# Mutations in an antibody Fv designed against a DUF1344 protein

The target is a DUF1344 domain-containing protein from Alphaproteobacteria.

Target sequence (residues cited without a prefix): MKKLLATLAATGFLALSAQAAEVEGTVQSVDPAARMIVMEDGTAYTADGAVDLESLTVGSSVTLTVDDASGTVTAVDTGM

Starting Fv (heavy chain H: and light chain L:, each numbered sequentially): VH: QVQLVQSGAEVKKPGSSVKVSCKASGGSSSIYITSWVRQAPGQGLEWMGRIFWYFGITNYAQKFQGRVTITADKSTSTAYMELSSLRSEDTAVYYCARYEPFYGARVVAILYWGQGTLVTVSS VL: DIQMTQSPSSVSASVGDRVTITCRASQGIKKKLAWYQQTPGKAPKLLIYAADNLQSGVPSRFSGSGSGTDFTLTISSLQPEDFATYYCQQTSGRVHTFGPGTKVDIK

Predicted starting complex, target first:
Amino acid sequence: MKKLLATLAATGFLALSAQAAEVEGTVQSVDPAARMIVMEDGTAYTADGAVDLESLTVGSSVTLTVDDASGTVTAVDTGM
Amino acid sequence: QVQLVQSGAEVKKPGSSVKVSCKASGGSSSIYITSWVRQAPGQGLEWMGRIFWYFGITNYAQKFQGRVTITADKSTSTAYMELSSLRSEDTAVYYCARYEPFYGARVVAILYWGQGTLVTVSS
Amino acid sequence: DIQMTQSPSSVSASVGDRVTITCRASQGIKKKLAWYQQTPGKAPKLLIYAADNLQSGVPSRFSGSGSGTDFTLTISSLQPEDFATYYCQQTSGRVHTFGPGTKVDIK
Repeated sequence: MKKLLATLAATGFLALSAQAAEVEGTVQSVDPAARMIVMEDGTAYTADGAVDLESLTVGSSVTLTVDDASGTVTAVDTGM
Repeated sequence: QVQLVQSGAEVKKPGSSVKVSCKASGGSSSIYITSWVRQAPGQGLEWMGRIFWYFGITNYAQKFQGRVTITADKSTSTAYMELSSLRSEDTAVYYCARYEPFYGARVVAILYWGQGTLVTVSS
Repeated sequence: DIQMTQSPSSVSASVGDRVTITCRASQGIKKKLAWYQQTPGKAPKLLIYAADNLQSGVPSRFSGSGSGTDFTLTISSLQPEDFATYYCQQTSGRVHTFGPGTKVDIK
């Protein structure tokens, strides 16, 4: 994991912020057209195009992988 | 900047209902949360419920489930709270409150409050 | 619903004193805790969000700490305008419970 920062030259970019953060919570609502996930705590996120929002169930416990620089969800883990 | 302006004070009889309005100005009607919080004379803040404007989804504190209804009208930027079967212990100031997201901290918190609406329930 | 408690219920203090207020949640809420100040006759005002983040425009004498179930608001040097009631609020789930409040009175 320390080696990810040591490979910045290989990617040709500097990291814009800390690596992706994980956010745990329960899904309140999803709008696949707007690519929006709203969590029960009231927080909201936009998901990138690779994330399958149509399979995401309201009320499910999830872990979101959030890109700190953009605030965009890049992965959703339901534990199933 | 968001401003929240509530309807005026009301005097109600036990067993009746009250509906308080909260008009928002200076903000967007996109995704955000409005909550209702009451405060009885000399008492603390009591969270009643919330509405997500985008989805129209509501959640209520267990104490008020079945007596409170929170709605929103996007066309007028106005939220409403209706409390039924009023009792004397429902005498309180009722605040509308708007949450704002704090993206870096991954939370929401109340940043804007209405001026409060006094509802008095007496015979 | 998550229950919130606060201690003390009230405190008498002098200008310049350090005041510490605690808040406890009935279950873990991570850092999803806000602090509010209310003066009589006015709506509450946000002081701290996410347990330890100072809201814009709030004096640096206010600070917050804690995670999980136990949280603290500290006023490092009490000023005349700080005599008020302080509330914590958890925002972890769909119901956002307030604590009962701590009144800070002039000694």

All structures and outcomes here are computed predictions, not measurements, and real binding may differ.

(1) The first mutant has phenylalanine in place of H:Tyr54, serine in place of L:Asp52 and alanine in place of L:Ser92. The tyrosine hydrogen-bonds to Asp31 and lies against Met36, L:Ser92 grazes Asp41, and L:Asp52 has no steady contact. Predicted affinity is lower, so the starting Fv remains the working design. The mutant cannot be placed reliably on the target, possibly because phenylalanine lacks the hydroxyl that bonds to Asp31.

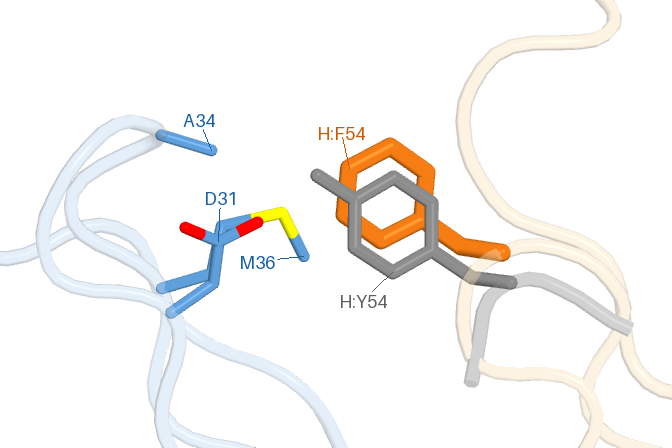
Phenylalanine (orange) in place of H:Tyr54 (gray), with target residues Asp31, Ala34 and Met36 in blue. Dashes in these pictures mark polar contacts in a single prediction; the description keeps to bonds found in a majority of the models.

(2) This mutant has asparagine in place of both H:Ile31 and L:Lys32, and serine in place of H:Phe52. The isoleucine touches Met36, the lysine forms a salt bridge with Asp41, and the phenylalanine covers Gln28, Val38 and Gly42. The predicted loss is large. No dependable complex emerges, plausibly because nonpolar contact and a charge pair go together.

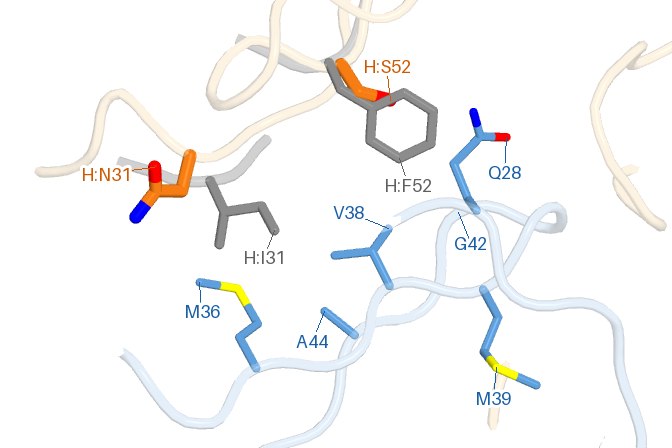
Serine in place of H:Phe52 and asparagine in place of H:Ile31, overlaid on the earlier pose near Gln28, Met36 and Val38.

(3) Asparagine goes in place of H:Tyr54, the partner of Asp31 and Met36, and phenylalanine in place of H:Asn59, which brushes Gln28. The mutant ranks far lower. Its binding mode is uncertain, but asparagine is probably too short to reproduce the tyrosine's contacts.

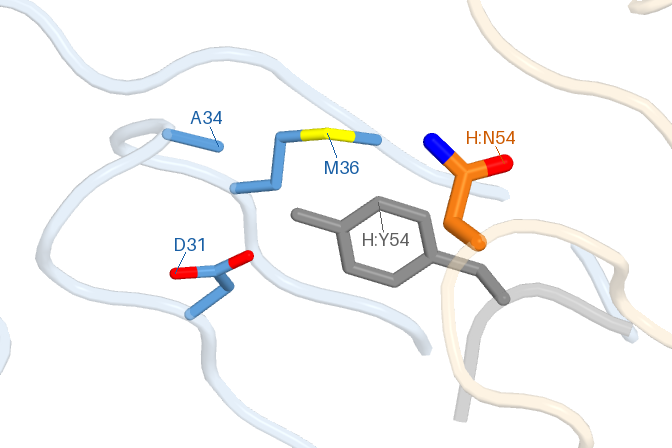
Asparagine in place of H:Tyr54, near Asp31 and Met36.

(4) Isoleucine is tried in place of H:Phe52, which rests on Gln28, Val38 and Gly42, with arginine in place of H:Gly104, which has no regular partner. The pair is expected to help, and both mutations enter the working design. H:Ile52 only skims Gln28 and Val38, and H:Arg104 just reaches Asp68. Positive charge may suit this acidic target, but such light contacts do not explain the gain.

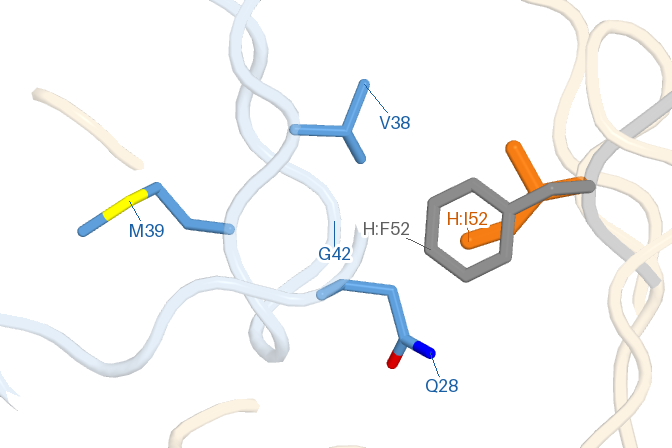
Isoleucine in place of H:Phe52, near Gln28, Val38 and Gly42.

(5) Next come serine in place of H:Ile57, which leans on Gln28, and phenylalanine in place of L:Lys32, which pairs with Asp41. By the model, this mutant is much less likely to bind. Its position is unresolved; the missing charge, the smaller side chain at H:57 or both could be responsible.

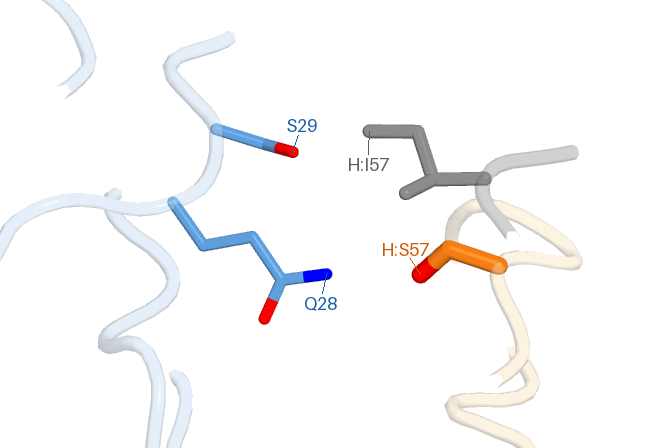
Serine in place of H:Ile57, near Gln28 and Ser29.

(6) Tyrosine in place of H:Arg104 accompanies aspartate in place of L:His96. The arginine lightly touches Asp68, and the histidine grazes Glu40 and Asp41. The result is a predicted loss. Neither new residue holds a contact, and H:Val108 leaves Gly42, although L:Arg94 gains a backbone hydrogen bond with Glu40. Both mutations make the binder more negative near target carboxylates, a likely cost.

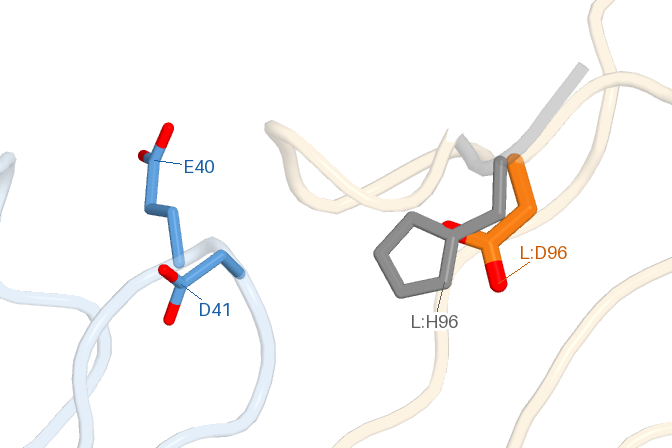
Aspartate in place of L:His96, near Glu40 and Asp41.

(7) This mutant carries leucine in place of H:Ile33, lysine in place of H:Tyr103 and asparagine in place of L:Arg94. The old residues respectively sit against Gly42, brush Ala44 and form a salt bridge with Glu40. It ranks higher and becomes the working design. H:Leu33 keeps the Gly42 contact, H:Lys103 has no steady partner, and L:Asn94 skims Gln28 and Glu40. Elsewhere, H:Ile52 settles against Gln28 and L:Lys30 hydrogen-bonds to the Glu24 backbone, which may outweigh the lost salt bridge.

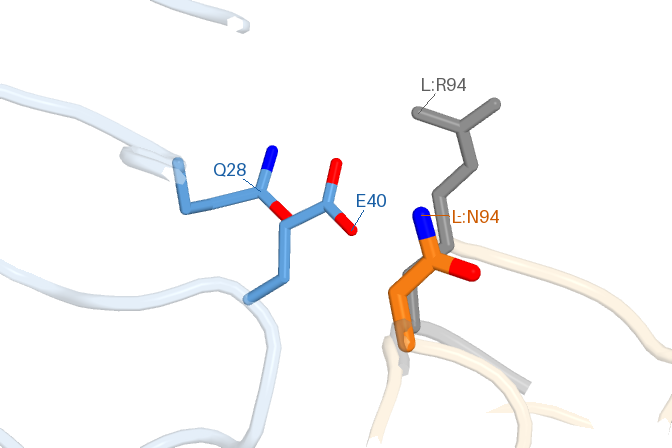
Asparagine in place of L:Arg94, near Gln28 and Glu40.

(8) Tyrosine goes in place of H:Leu33, which contacts Gly42, and serine in place of H:Arg50, which hydrogen-bonds to Gln28 and the Glu40 backbone. These mutations are expected to hurt badly. The model finds no reliable arrangement. Serine probably cannot span the arginine's partners, and tyrosine may crowd Gly42.

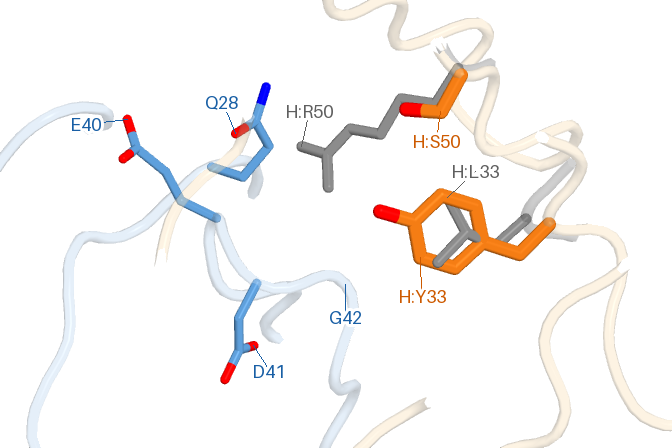
Serine in place of H:Arg50 and tyrosine in place of H:Leu33, near Gln28, Glu40 and Gly42.

(9) Serine in place of H:Arg50, the partner of Gln28 and Glu40, now comes with glutamate in place of H:Leu33, beside Gly42, and valine in place of L:Thr91, which grazes Asp41. Predicted affinity is far lower, and the complex is again uncertain. The shared loss of arginine is a likely cause, though glutamate also brings negative charge toward an acidic loop.

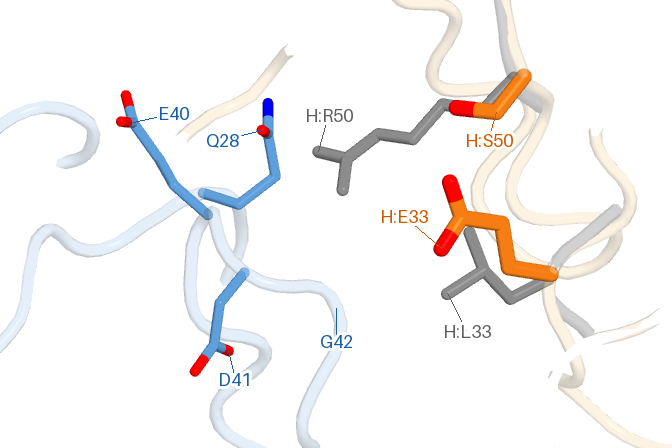
Serine in place of H:Arg50 and glutamate in place of H:Leu33, overlaid on the earlier pose near Gln28, Glu40 and Gly42.

(10) Phenylalanine in place of H:Tyr54, which bonds to Asp31, is paired with isoleucine in place of H:Val108, which lies on Gly42 and Thr43. The mutant ranks lower. Both new side chains keep their neighbors, but the Asp31 hydrogen bond disappears, as do the H:Ile57 contact with Gln28 and the L:Lys30 bond to the Glu24 backbone. Together with mutant 1, this suggests that the hydroxyl matters.

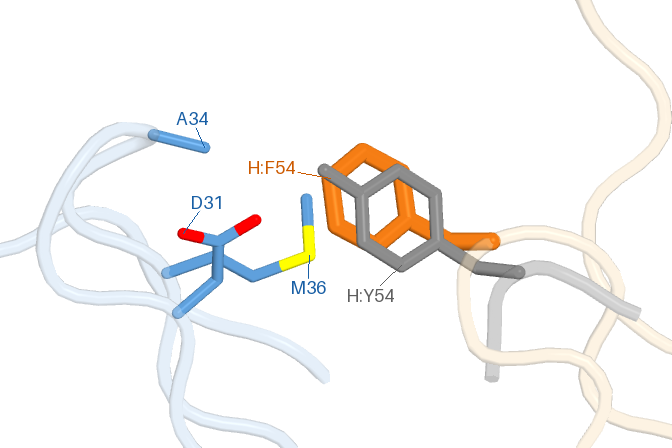
Phenylalanine in place of H:Tyr54, near Asp31 and Met36.

(11) Here tyrosine stands in place of H:Phe55, which covers Ser29, Val30, Asp31 and Val38, and aspartate in place of L:Asn94, at the edge of Gln28 and Glu40. A large predicted loss follows, with no trustworthy placement. The added hydroxyl may fit poorly against the target strand, or the aspartate may be repelled by Glu40.

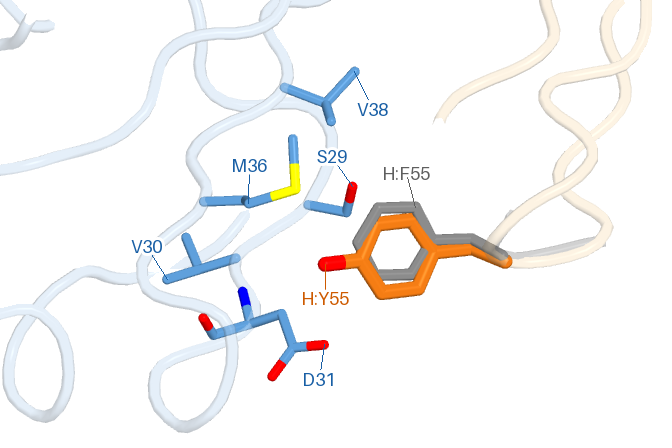
Tyrosine in place of H:Phe55, near Ser29, Val30, Asp31 and Val38.

(12) Tryptophan goes in place of H:Phe55, on that same patch, and arginine in place of H:Val108, on Gly42 and Thr43. Binding becomes far less likely by the model, which cannot settle on a complex. Both replacements are larger and may not fit so close to the target backbone.

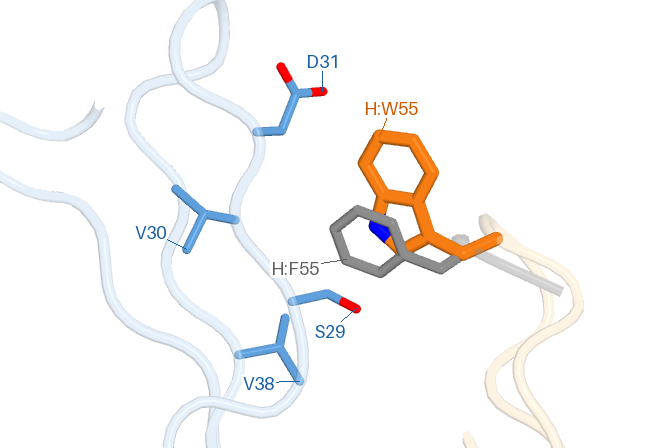
Tryptophan in place of H:Phe55, overlaid on the earlier pose near Ser29, Val30, Asp31 and Val38.

(13) This mutant has valine in place of H:Tyr54, lysine in place of H:Arg106 and isoleucine in place of L:Gly93. The tyrosine engages Asp31 and Met36, the arginine touches Val23 and Val66 and pairs with Asp68, and the glycine brushes Glu40 and Asp41. It ranks much lower. H:Val54 loses contact, H:Lys106 keeps the valines without the salt bridge, L:Ile93 stays peripheral, and H:Ile57 leaves Gln28. Losing the tyrosine probably contributes, given the other mutants at H:54.

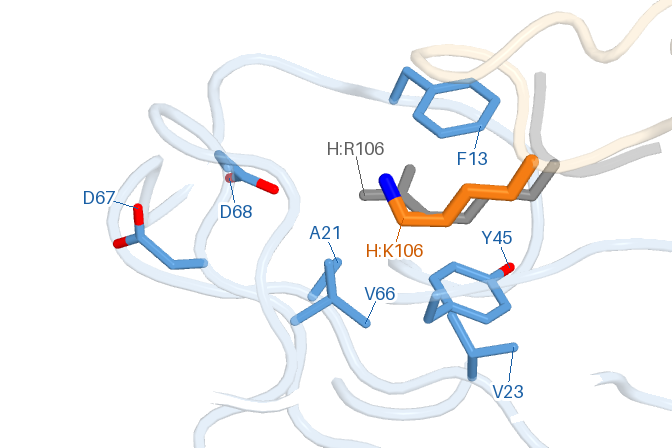
Lysine in place of H:Arg106, near Val23, Val66 and Asp68.

(14) Aspartate in place of H:Arg106, the partner of Val23, Val66 and Asp68, comes with threonine in place of H:Val107 and lysine in place of L:Ser92, which graze Thr43 and Asp41 respectively. The combination is expected to hurt. H:Asp106 retains Val23 but lies near Asp41, where repulsion is likely. H:Thr107 is marginal and L:Lys92 has no steady contact. H:Lys103 gains a hydrogen bond to the Ala44 backbone, while L:Lys30 loses its Glu24 backbone bond and L:Lys32 fits less closely against Asp41.

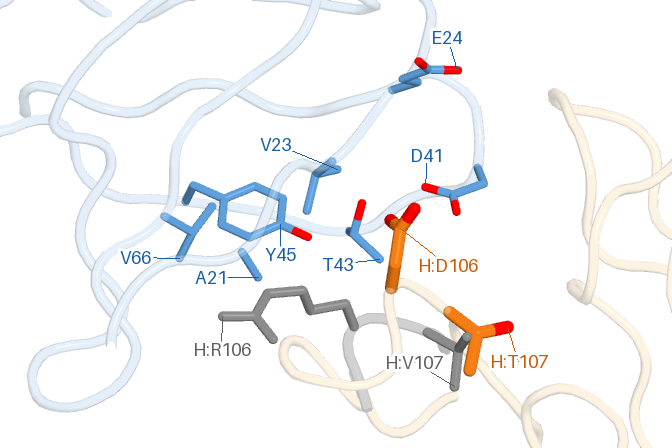
Aspartate in place of H:Arg106 and threonine in place of H:Val107, near Val23, Asp41 and Thr43.

(15) Asparagine is tried in place of H:Phe55, which spans Ser29 to Asp31 and Val38, with histidine in place of L:Lys30, which holds Glu24 by a salt bridge and a backbone hydrogen bond. Predicted affinity is sharply lower. H:Asn55 hydrogen-bonds to Ser29, but L:His30 disengages and H:Arg50 loses its bond to Gln28. The new polar contact apparently cannot replace both the ring and the charge pair.

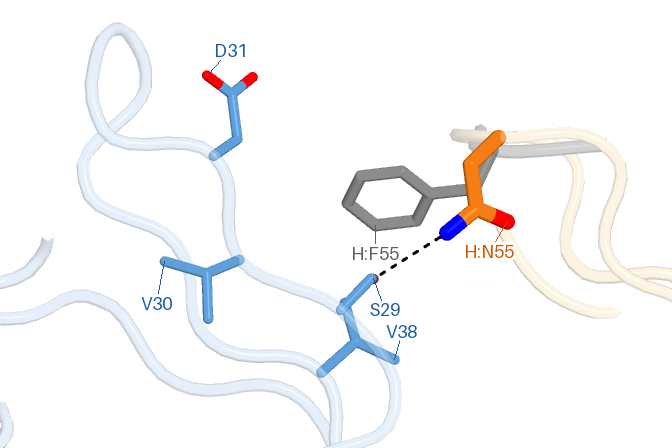
Asparagine in place of H:Phe55, near Ser29, Val30, Asp31 and Val38.

(16) Lysine goes in place of L:Ser92, which skims Asp41, and aspartate in place of L:Asn94, which skims Gln28 and Glu40. The mutant ranks about the same and is not kept. L:Lys92 remains marginal, L:Asp94 sits near the like charge of Glu40, and L:Lys30 loses its Glu24 backbone bond. The added charges may offset each other. Tolerance of aspartate here also points toward H:Tyr55 as the greater problem in mutant 11.

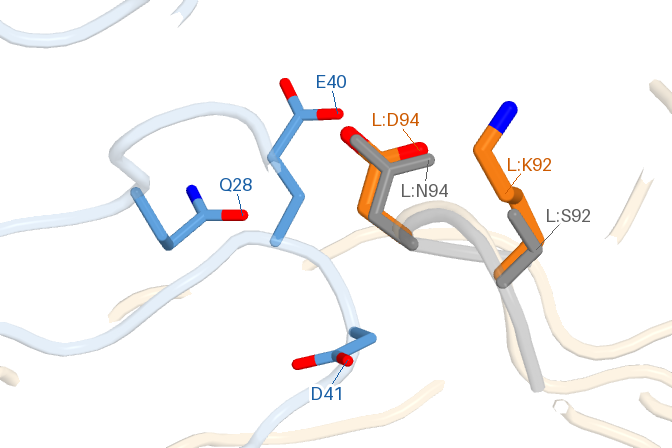
Aspartate in place of L:Asn94 and lysine in place of L:Ser92, near Gln28, Glu40 and Asp41.

(17) This mutant has aspartate in place of H:Pro101, which lacks a steady contact, and phenylalanine in place of H:Arg106, which meets Val23, Val66 and Asp68. The result is a predicted gain, and both mutations are kept. H:Phe106 lies against Ala21, Val23, Tyr45 and Val66, while H:Asp101 and H:Lys103 hydrogen-bond to the Ala44 backbone. Fuller coverage of this hydrophobic patch and the new bonds together seem to outweigh losing the Asp68 salt bridge, the L:Lys30 bond to the Glu24 backbone and the close fit of L:Lys32 against Asp41.

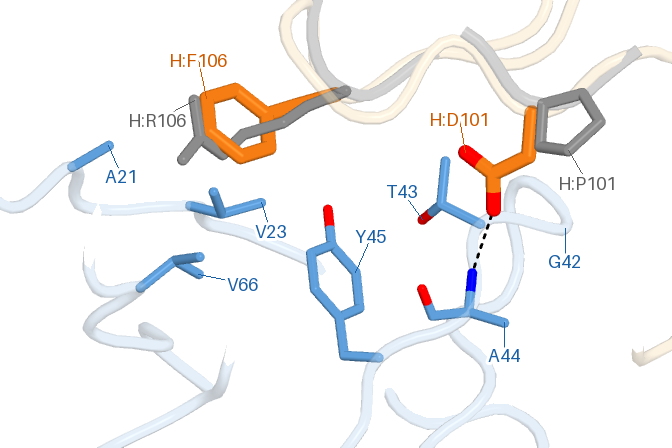
Phenylalanine in place of H:Arg106 and aspartate in place of H:Pro101, near Val23, Ala44, Tyr45 and Val66.

Mutant 17 is the best design overall and ranks far higher than the start, with a confidently predicted interface. It carries H:Leu33, H:Ile52, H:Asp101, H:Lys103, H:Arg104, H:Phe106 and L:Asn94.

Final sequence: VH: QVQLVQSGAEVKKPGSSVKVSCKASGGSSSIYLTSWVRQAPGQGLEWMGRIIWYFGITNYAQKFQGRVTITADKSTSTAYMELSSLRSEDTAVYYCARYEDFKRAFVVAILYWGQGTLVTVSS VL: DIQMTQSPSSVSASVGDRVTITCRASQGIKKKLAWYQQTPGKAPKLLIYAADNLQSGVPSRFSGSGSGTDFTLTISSLQPEDFATYYCQQTSGNVHTFGPGTKVDIK

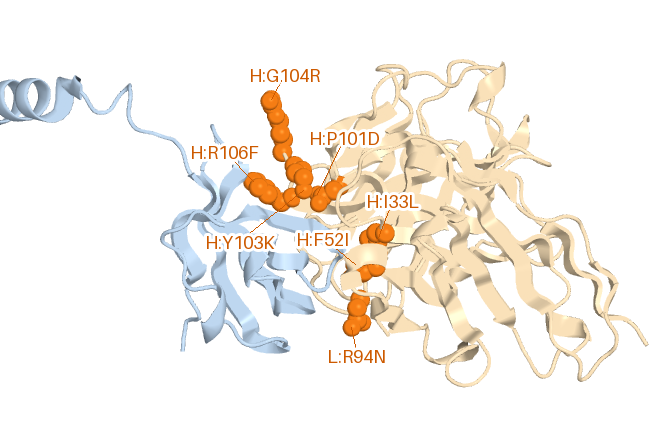
The final complex, with the target pale blue, the binder pale orange and the side chains that differ from the start as orange spheres.

Because every mutant combines mutations, preferences at single positions are inferred. The predictions favor aromatic rings on the target's strands: tyrosine at H:54 for Asp31 and Met36, phenylalanine at H:55 over Ser29 to Asp31 and Val38, and phenylalanine at H:106 on the patch around Val23 and Tyr45. Aliphatic residues fill in around them, with H:Ile31 on Met36, Val38 and Ala44, H:Ile57 on Gln28, and H:Leu33 and H:Val108 on Gly42.

Among polar contacts, they favor arginine at H:50 for Gln28 and the Glu40 backbone, lysines at L:30 and L:32 for Glu24 and Asp41, and hydrogen-bonding residues at H:101 and H:103 for the Ala44 backbone. Salt bridges to Glu40 and Asp68 appear dispensable. The predictions disfavor removing the H:54 hydroxyl, replacing the H:55 phenylalanine, enlarging H:108, giving up the basic residues at H:50, L:30 and L:32, and adding negative charge near Asp41.